# Editing a minibinder against a gamma-glutamylcyclotransferase family protein

The target, a gamma-glutamylcyclotransferase family protein from Verrucomicrobiales: MRLFVYGTLKRGLCNHGWMAGQQFIAEARTAPEYRMVDCGGYPGMFAVKLGGVSILGEIWEVDEAGRQKLDILEDVEGGEYALEPVQLMDDNDAAATDGVMEPVYTYIYKWTVVRMPDAGTDWRT

The starting minibinder, 67 residues long: MTELQRALHDARIQGEVFPELGRDPRWRRVFGEAERAAAQGGPEGDRRLARANRELQRIKHRLAPPA

Backbone model:
Amino acid sequence: MRLFVYGTLKRGLCNHGWMAGQQFIAEARTAPEYRMVDCGGYPGMFAVKLGGVSILGEIWEVDEAGRQKLDILEDVEGGEYALEPVQLMDDNDAAATDGVMEPVYTYIYKWTVVRMPDAGTDWRT
Amino acid sequence: MTELQRALHDARIQGEVFPELGRDPRWRRVFGEAERAAAQGGPEGDRRLARANRELQRIKHRLAPPA
Repeated sequence: MRLFVYGTLKRGLCNHGWMAGQQFIAEARTAPEYRMVDCGGYPGMFAVKLGGVSILGEIWEVDEAGRQKLDILEDVEGGEYALEPVQLMDDNDAAATDGVMEPVYTYIYKWTVVRMPDAGTDWRT
Repeated sequence: MTELQRALHDARIQGEVFPELGRDPRWRRVFGEAERAAAQGGPEGDRRLARANRELQRIKHRLAPPA
């Protein structure tokens, strides 16, 4: 599957080691329909209807075993994050293959974001 | 399986999958407390397990942050 990562899993960041054995595809950015907050040393991205920004990240090809480990890291069973389709900027053709669009997924933060600081567009820690 | 027992099961998997987490001395101590609380059962065992499960989550967020 195609996965958009925007936080600690990015190349050079603290959890990137969990991407070992997966394939980097491209740098990318979301459509301007998201916001990102600091959840206490790690980011949470979520969709908004108004006032969204374009979040910088990376597209990876992830196999089933890799996805299962990332779901555990992201606490999908506990409901902290959910794997959902992400809207990317149209000027990034990395998601397209000869006129056939593959869905790209991302881990959307599902807990409350009230009082969490804005994290901007580019998580660097 | 109860909600408390499911949370402990998920924590066991996290500790097995993430070696930095599963080998951490604080994680191991709190996980042992969670197992003892589960074995005790009853209202007091459940209160102890809930407390231990919350601490396991805090340790996980510090050592294996998501996203």

The site includes a helical stretch of the target with hydrophobic I72 and L73, beside acidic E74, D75, E77 and E80. The binder's first helix lies against I72, and its fourth helix meets the target's Y42 and W111. Its tail, P65 to A67, reaches a pocket formed by the target's Y6, G7, T8, P43, E74 and Y81.

Every structure and binding effect described here is computed, not measured. Edits always refer to binder residues. Each design is compared with the parent sequence, the best so far, and its edits are kept only if it becomes the new parent.

## Q14M and V17A

What do Q14M and V17A do in the first helix? The design is predicted to bind more weakly. In the parent, Q14 grazes the target's I72 and D75, while V17 rests against I72. Alanine may cover that hydrophobic residue less well, but the variant cannot be placed reliably, and neither edit is tested alone.

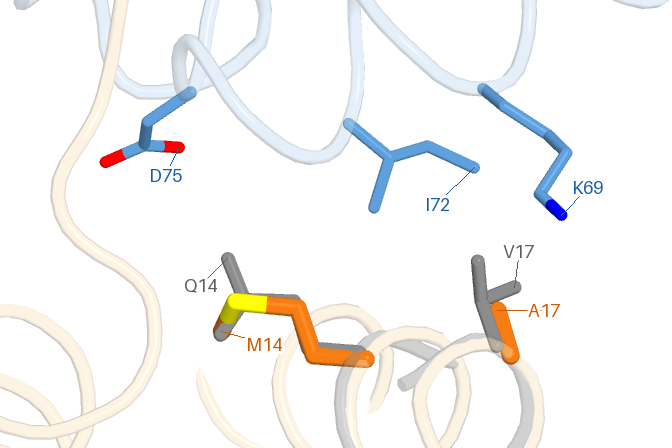
Q14M and V17A laid onto the parent's pose, with old side chains in gray, new ones in orange and target K69, I72 and D75 in blue. In every panel, a dashed line is a polar contact in that particular model; the text counts only contacts that most of the models share.

## V17L and N53L

How does V17L fare with N53L in the fourth helix? Predicted binding is greatly reduced. Leucine may fit against the target's I72 less neatly than valine, although the new arrangement is uncertain. The binder's N53 has no lasting target contact, but its replacement could also matter.

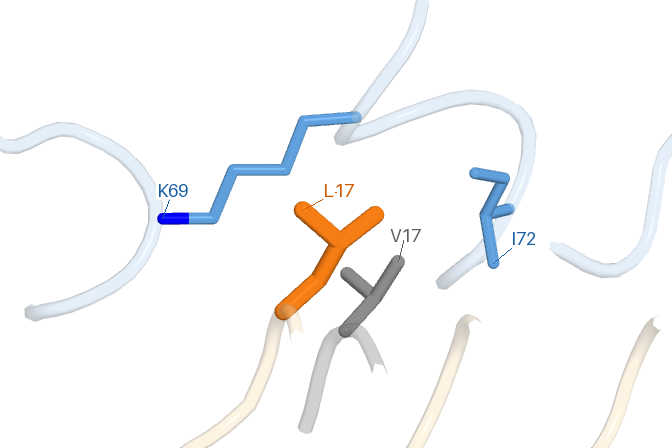
V17L beside target K69 and I72.

## D10E and A67R

What follows from D10E in the first helix and A67R at the tail's tip? The pair is predicted to be strongly deleterious, and the binder's position becomes uncertain. Glutamate keeps a negative charge that, in the parent, lies near the target's E77. Arginine is probably too bulky for alanine's place among target Y6, P43 and Y81.

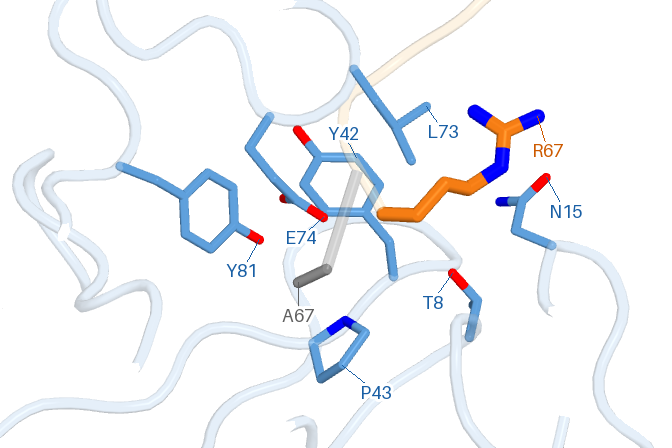
A67R with target T8, N15, Y42, P43, L73, E74 and Y81.

## R6I and K60E

What happens with R6I in the first helix and K60E in the fourth? This design is far inferior by the score. The parent's R6 brushes target E77, and its K60 donates a hydrogen bond to the backbone of target L73. No dependable model of the variant emerges, but removing positive charges and adding a negative one plausibly suits this acidic surface poorly.

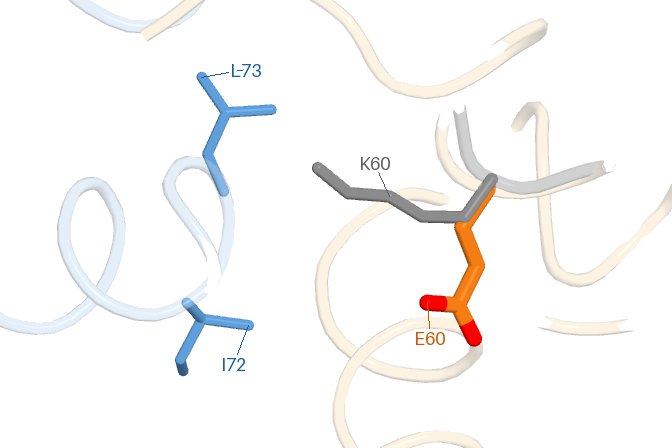
K60E laid onto the parent's pose, near target I72 and L73.

## R6T and Q57A

How do R6T and the fourth-helix edit Q57A compare with the parent? They are predicted to be very damaging. Alanine would give up much of Q57's contact with the target's W111, and threonine removes a positive charge near target E77. Either could contribute, and the variant's placement is unresolved.

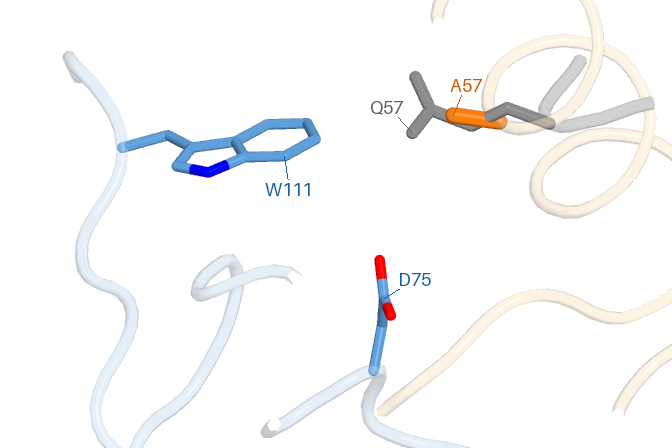
Q57A near target D75 and W111.

## H61M and A67S

What comes of H61M in the fourth helix with A67S in the tail? Much weaker binding is predicted, with no trustworthy structure. The parent's H61 lies against target Y42 and W111 and hydrogen-bonds to E80, a bond that methionine cannot donate. Serine, meanwhile, would bring a hydroxyl among the target rings that surround alanine's methyl group.

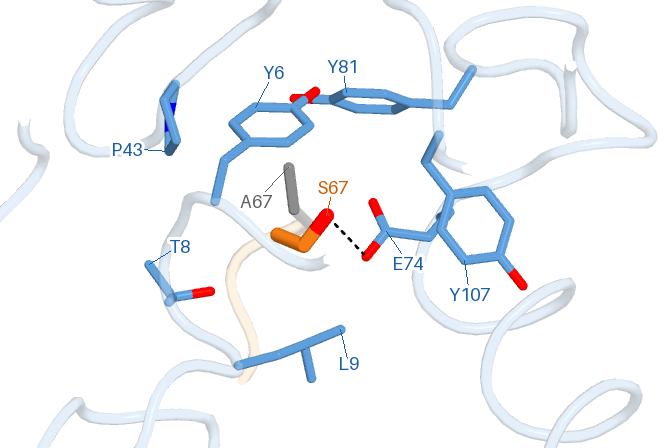
A67S among target Y6, T8, L9, P43, E74, Y81 and Y107.

## D10R and K60R

What do D10R and K60R do in the first and fourth helices? Predicted binding is greatly improved, and this design becomes the parent sequence. Where D10 puts a like charge beside target E77, R10 forms a salt bridge with target D75 and leans on E77 and G78. R60 trades lysine's backbone hydrogen bond for salt bridges with target D75 and E80. Matching the acidic patch is the likely reason, though the credit cannot be divided between the edits.

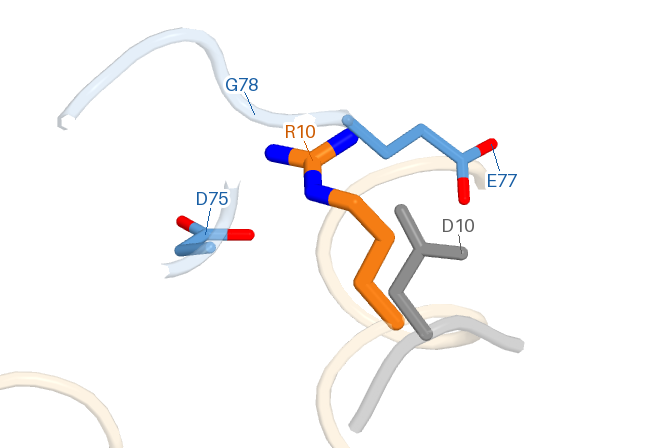
D10R beside target D75, E77 and G78.

## R60V

What does R60V do in the fourth helix? It is predicted to be highly damaging. Short, uncharged valine cannot reproduce arginine's salt bridges to the target's D75 and E80. The variant cannot be positioned with confidence, but the single edit suggests that those bridges matter.

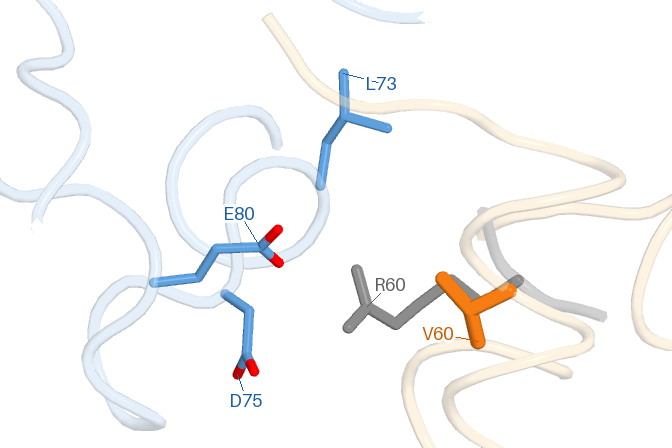
R60V near target L73, D75 and E80.

## E20Y

How does E20Y in the second helix fare? The design is inferior by the score. Neither glutamate nor tyrosine touches the target consistently, so the contacts do not explain the result.

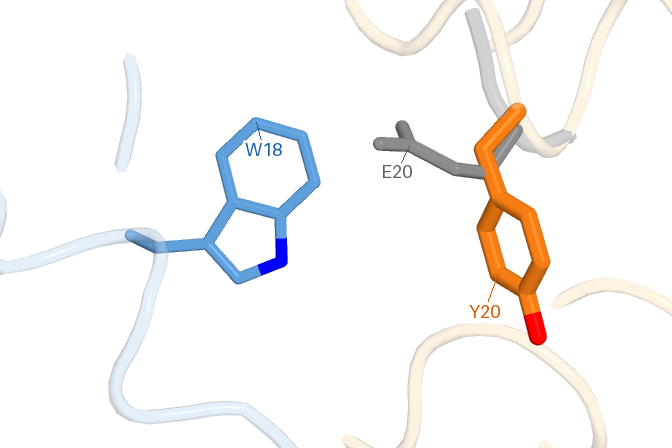
E20Y with target W18.

## I13Q

What is the effect of I13Q in the first helix? Predicted binding is essentially unchanged, and the parent keeps I13. Isoleucine sits against the target's I72, whereas glutamine only skims I72 and E77. The binder's R60 also gains a hydrogen bond to the backbone of target L73, which may offset the lost packing; alternatively, that packing may count for little.

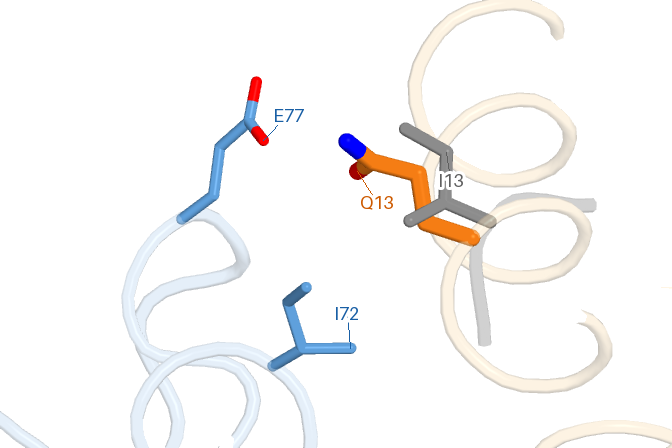
I13Q beside target I72 and E77.

## Q14W and H61V

What happens when Q14W accompanies H61V? The design is predicted to bind much more weakly. Tryptophan turns a glancing contact into packing against target I72 and D75, plus a hydrogen bond to the I72 backbone. Valine still touches target Y42 but loses histidine's hydrogen bonds to Y42 and E80 and its contact with W111. The binder's Q57 also leaves W111, and its R60 swaps the D75 salt bridge for a bond to the L73 backbone. These losses appear to outweigh the gains.

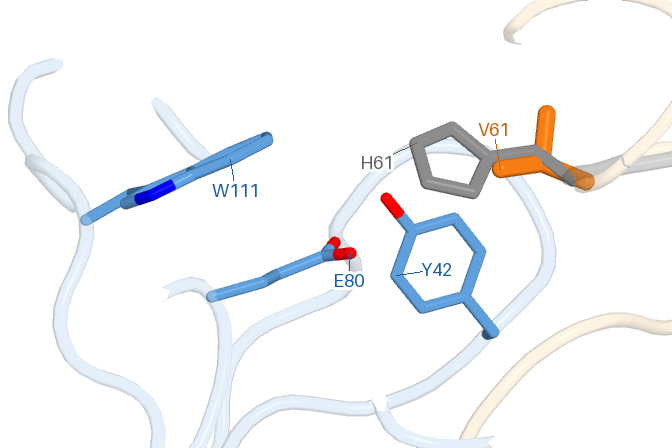
H61V among target Y42, E80 and W111.

## A64I

What does A64I do in the loop after the fourth helix? It is predicted to be beneficial and joins R10 and R60 in the parent sequence. Alanine scarcely reaches the target's N15 and L73, while isoleucine settles against L73. The larger side chain probably buries more of that hydrophobic surface.

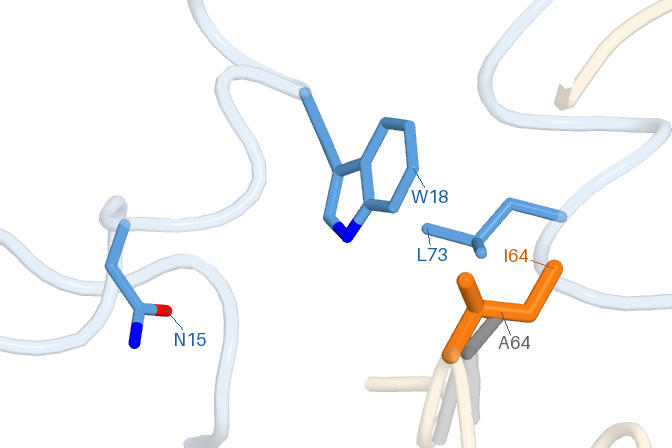
A64I near target N15, W18 and L73.

## A7T and H61K

How does A7T in the first helix fare with H61K? Together they are predicted to be strongly deleterious. Binder position 7 has no stable target contact in either form. Lysine keeps a hydrogen bond and packing with target Y42 and makes a salt bridge to E80, but does not engage W111. Although the binder's R60 gains a backbone bond to target L73, its Q57, I64 and P65 lose packing against target W111, L73 and T8, respectively.

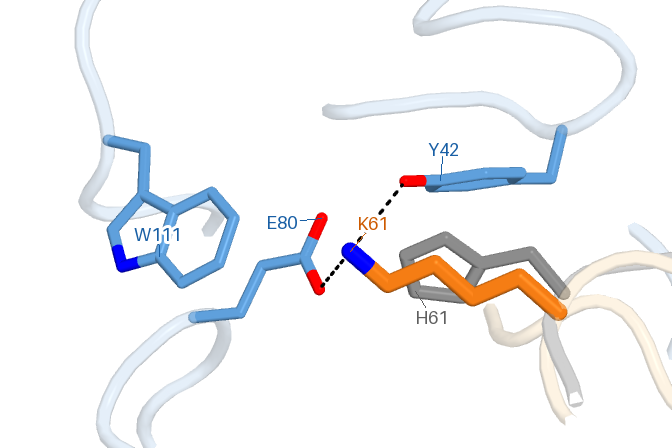
H61K among target Y42, E80 and W111.

## R10L and P65Y

What results from R10L with P65Y in the tail? Predicted binding is sharply reduced, and the bound arrangement is unclear. Leucine cannot keep R10's salt bridge to target D75. The parent's P65 nestles against target T8 and Y42 and bonds through its backbone to T8, a fit that the larger, more flexible tyrosine may disturb.

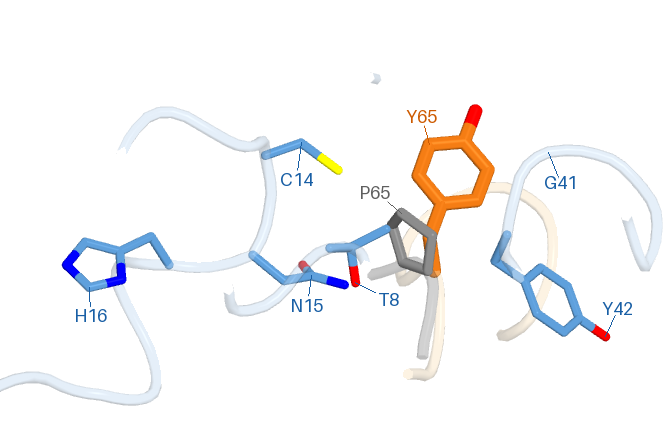
P65Y with target T8, C14, N15, H16, G41 and Y42.

## F18W and P65V

What about F18W, in the loop after the first helix, with P65V? The design is far inferior by the score. The binder's F18 fits among target W18, K69, I72 and L73, where a bigger ring might be crowded, and valine would loosen the tail. Both ideas are tentative without a reliable model of this variant.

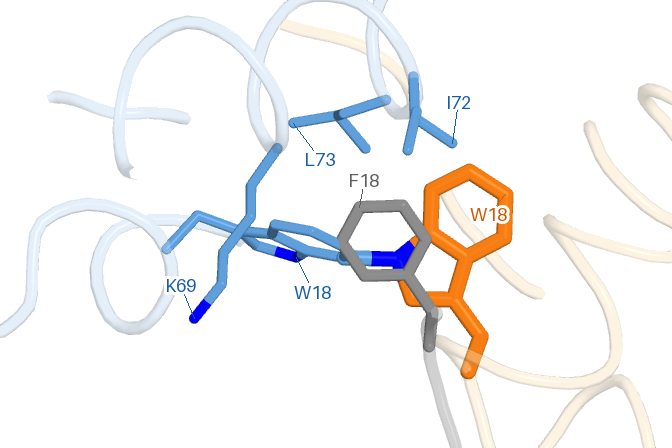
Binder edit F18W among target W18, K69, I72 and L73.

## P66M

What does P66M do in the tail? It is predicted to be very damaging. Methionine keeps proline's contacts with target Y42 and Y81 and adds a backbone bond to T8, but no longer lies against E74. Its binder neighbours P65 and A67 lose packing with target Y42 and P43, respectively. Proline's rigid ring probably helps seat the whole tail.

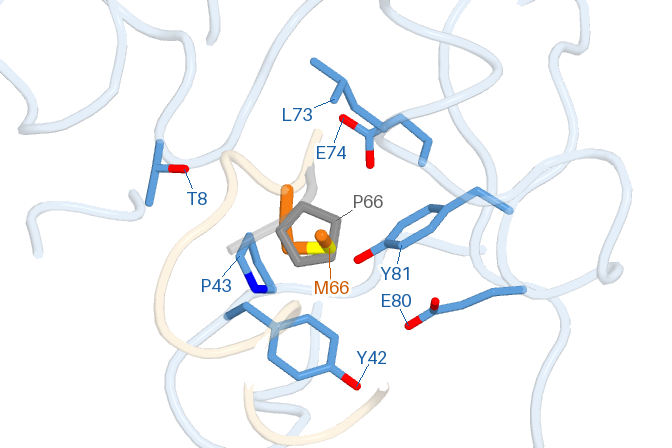
P66M with target T8, Y42, P43, L73, E74, E80 and Y81.

## H61K

How does H61K behave alone? Much weaker binding is predicted, so the earlier loss does not require A7T. Lysine again reaches target Y42 and E80 but misses W111. The binder's Q57 and P65 lose packing, and its R60 exchanges the bridge to target D75 for a bond to the L73 backbone. A new salt bridge to E80 seems a poor substitute for a ring that both packs and hydrogen-bonds.

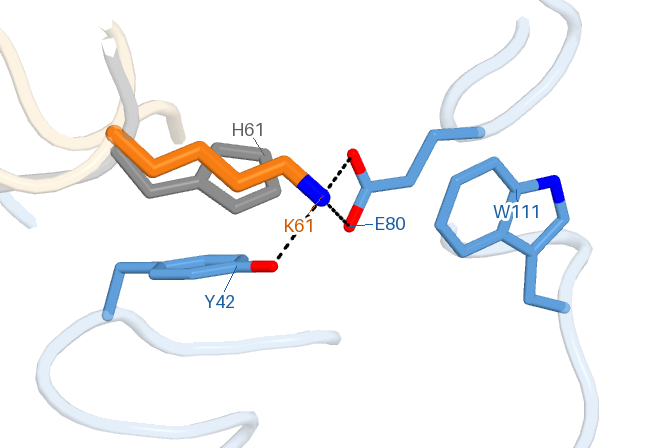
H61K beside target Y42, E80 and W111.

## R60E

What follows from R60E? This charge reversal is predicted to be highly deleterious. The salt bridges to target D75 and E80 vanish, and glutamate sits near E80, where repulsion is likely. The binder's Q14 shifts its hydrogen bond from target D75 to the I72 backbone, and its E20 gains contact with target W18, evidently without compensating.

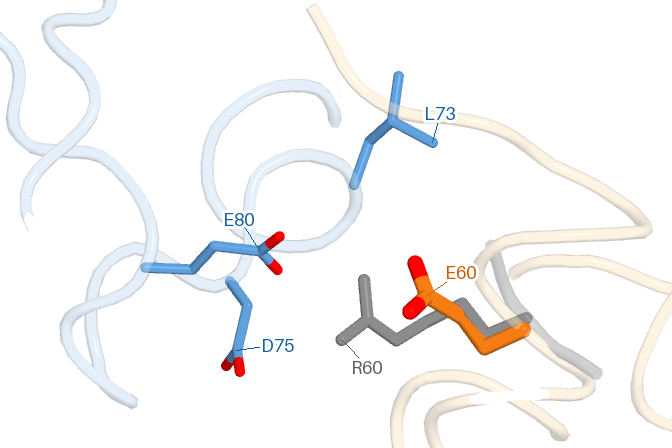
R60E near target L73, D75 and E80.

## A67V

What does A67V do at the tail's tip? Predicted binding is greatly reduced. Valine retains alanine's contacts and adds packing with target E74 and backbone hydrogen bonds to T8 and L9, while the binder's P65 loses packing against T8. The contacts do not readily explain so large a drop, though a branched side chain may strain a tight pocket.

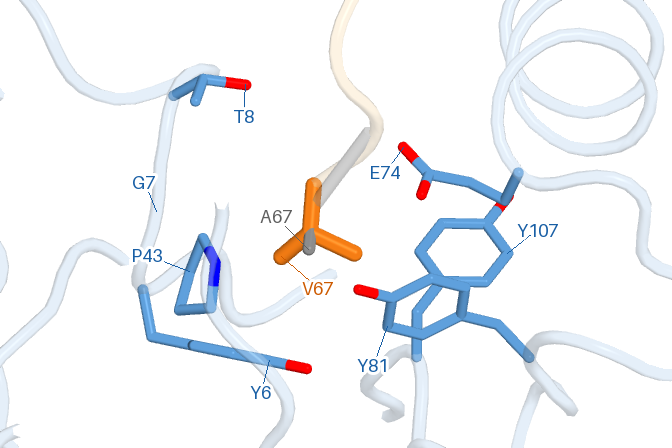
A67V among target Y6, G7, T8, P43, E74, Y81 and Y107.

## What this target wants from a binder

The best design carries D10R, K60R and A64I. It is predicted to bind far more tightly than the start, and its interface is modelled with confidence.

Its sequence: MTELQRALHRARIQGEVFPELGRDPRWRRVFGEAERAAAQGGPEGDRRLARANRELQRIRHRLIPPA

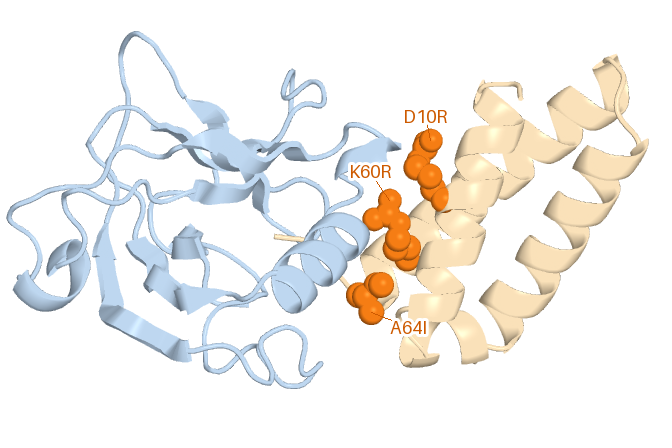
The final complex, with the target in pale blue, the binder in pale orange and the side chains changed by D10R, K60R and A64I as orange spheres.

The predictions favor arginine at binder positions 10 and 60, facing the target's acidic D75, E77 and E80. The evidence is clearest at 60, where valine and glutamate each do badly alone. They also favor histidine at 61, joining target Y42, E80 and W111, and hydrophobic isoleucine at 64 against target L73. The tail does best with rigid proline at 66 and small alanine at 67, its backbone bonding to target G7 and T8.

The binder's V17, F18, Q57 and P65 supply further packing and seem worth keeping, although they are changed only in paired edits. Position 13 tolerates glutamine. The predictions argue against negative charge near the acidic patch, replacing H61, and loosening or enlarging the end of the tail, even when an edit adds contacts.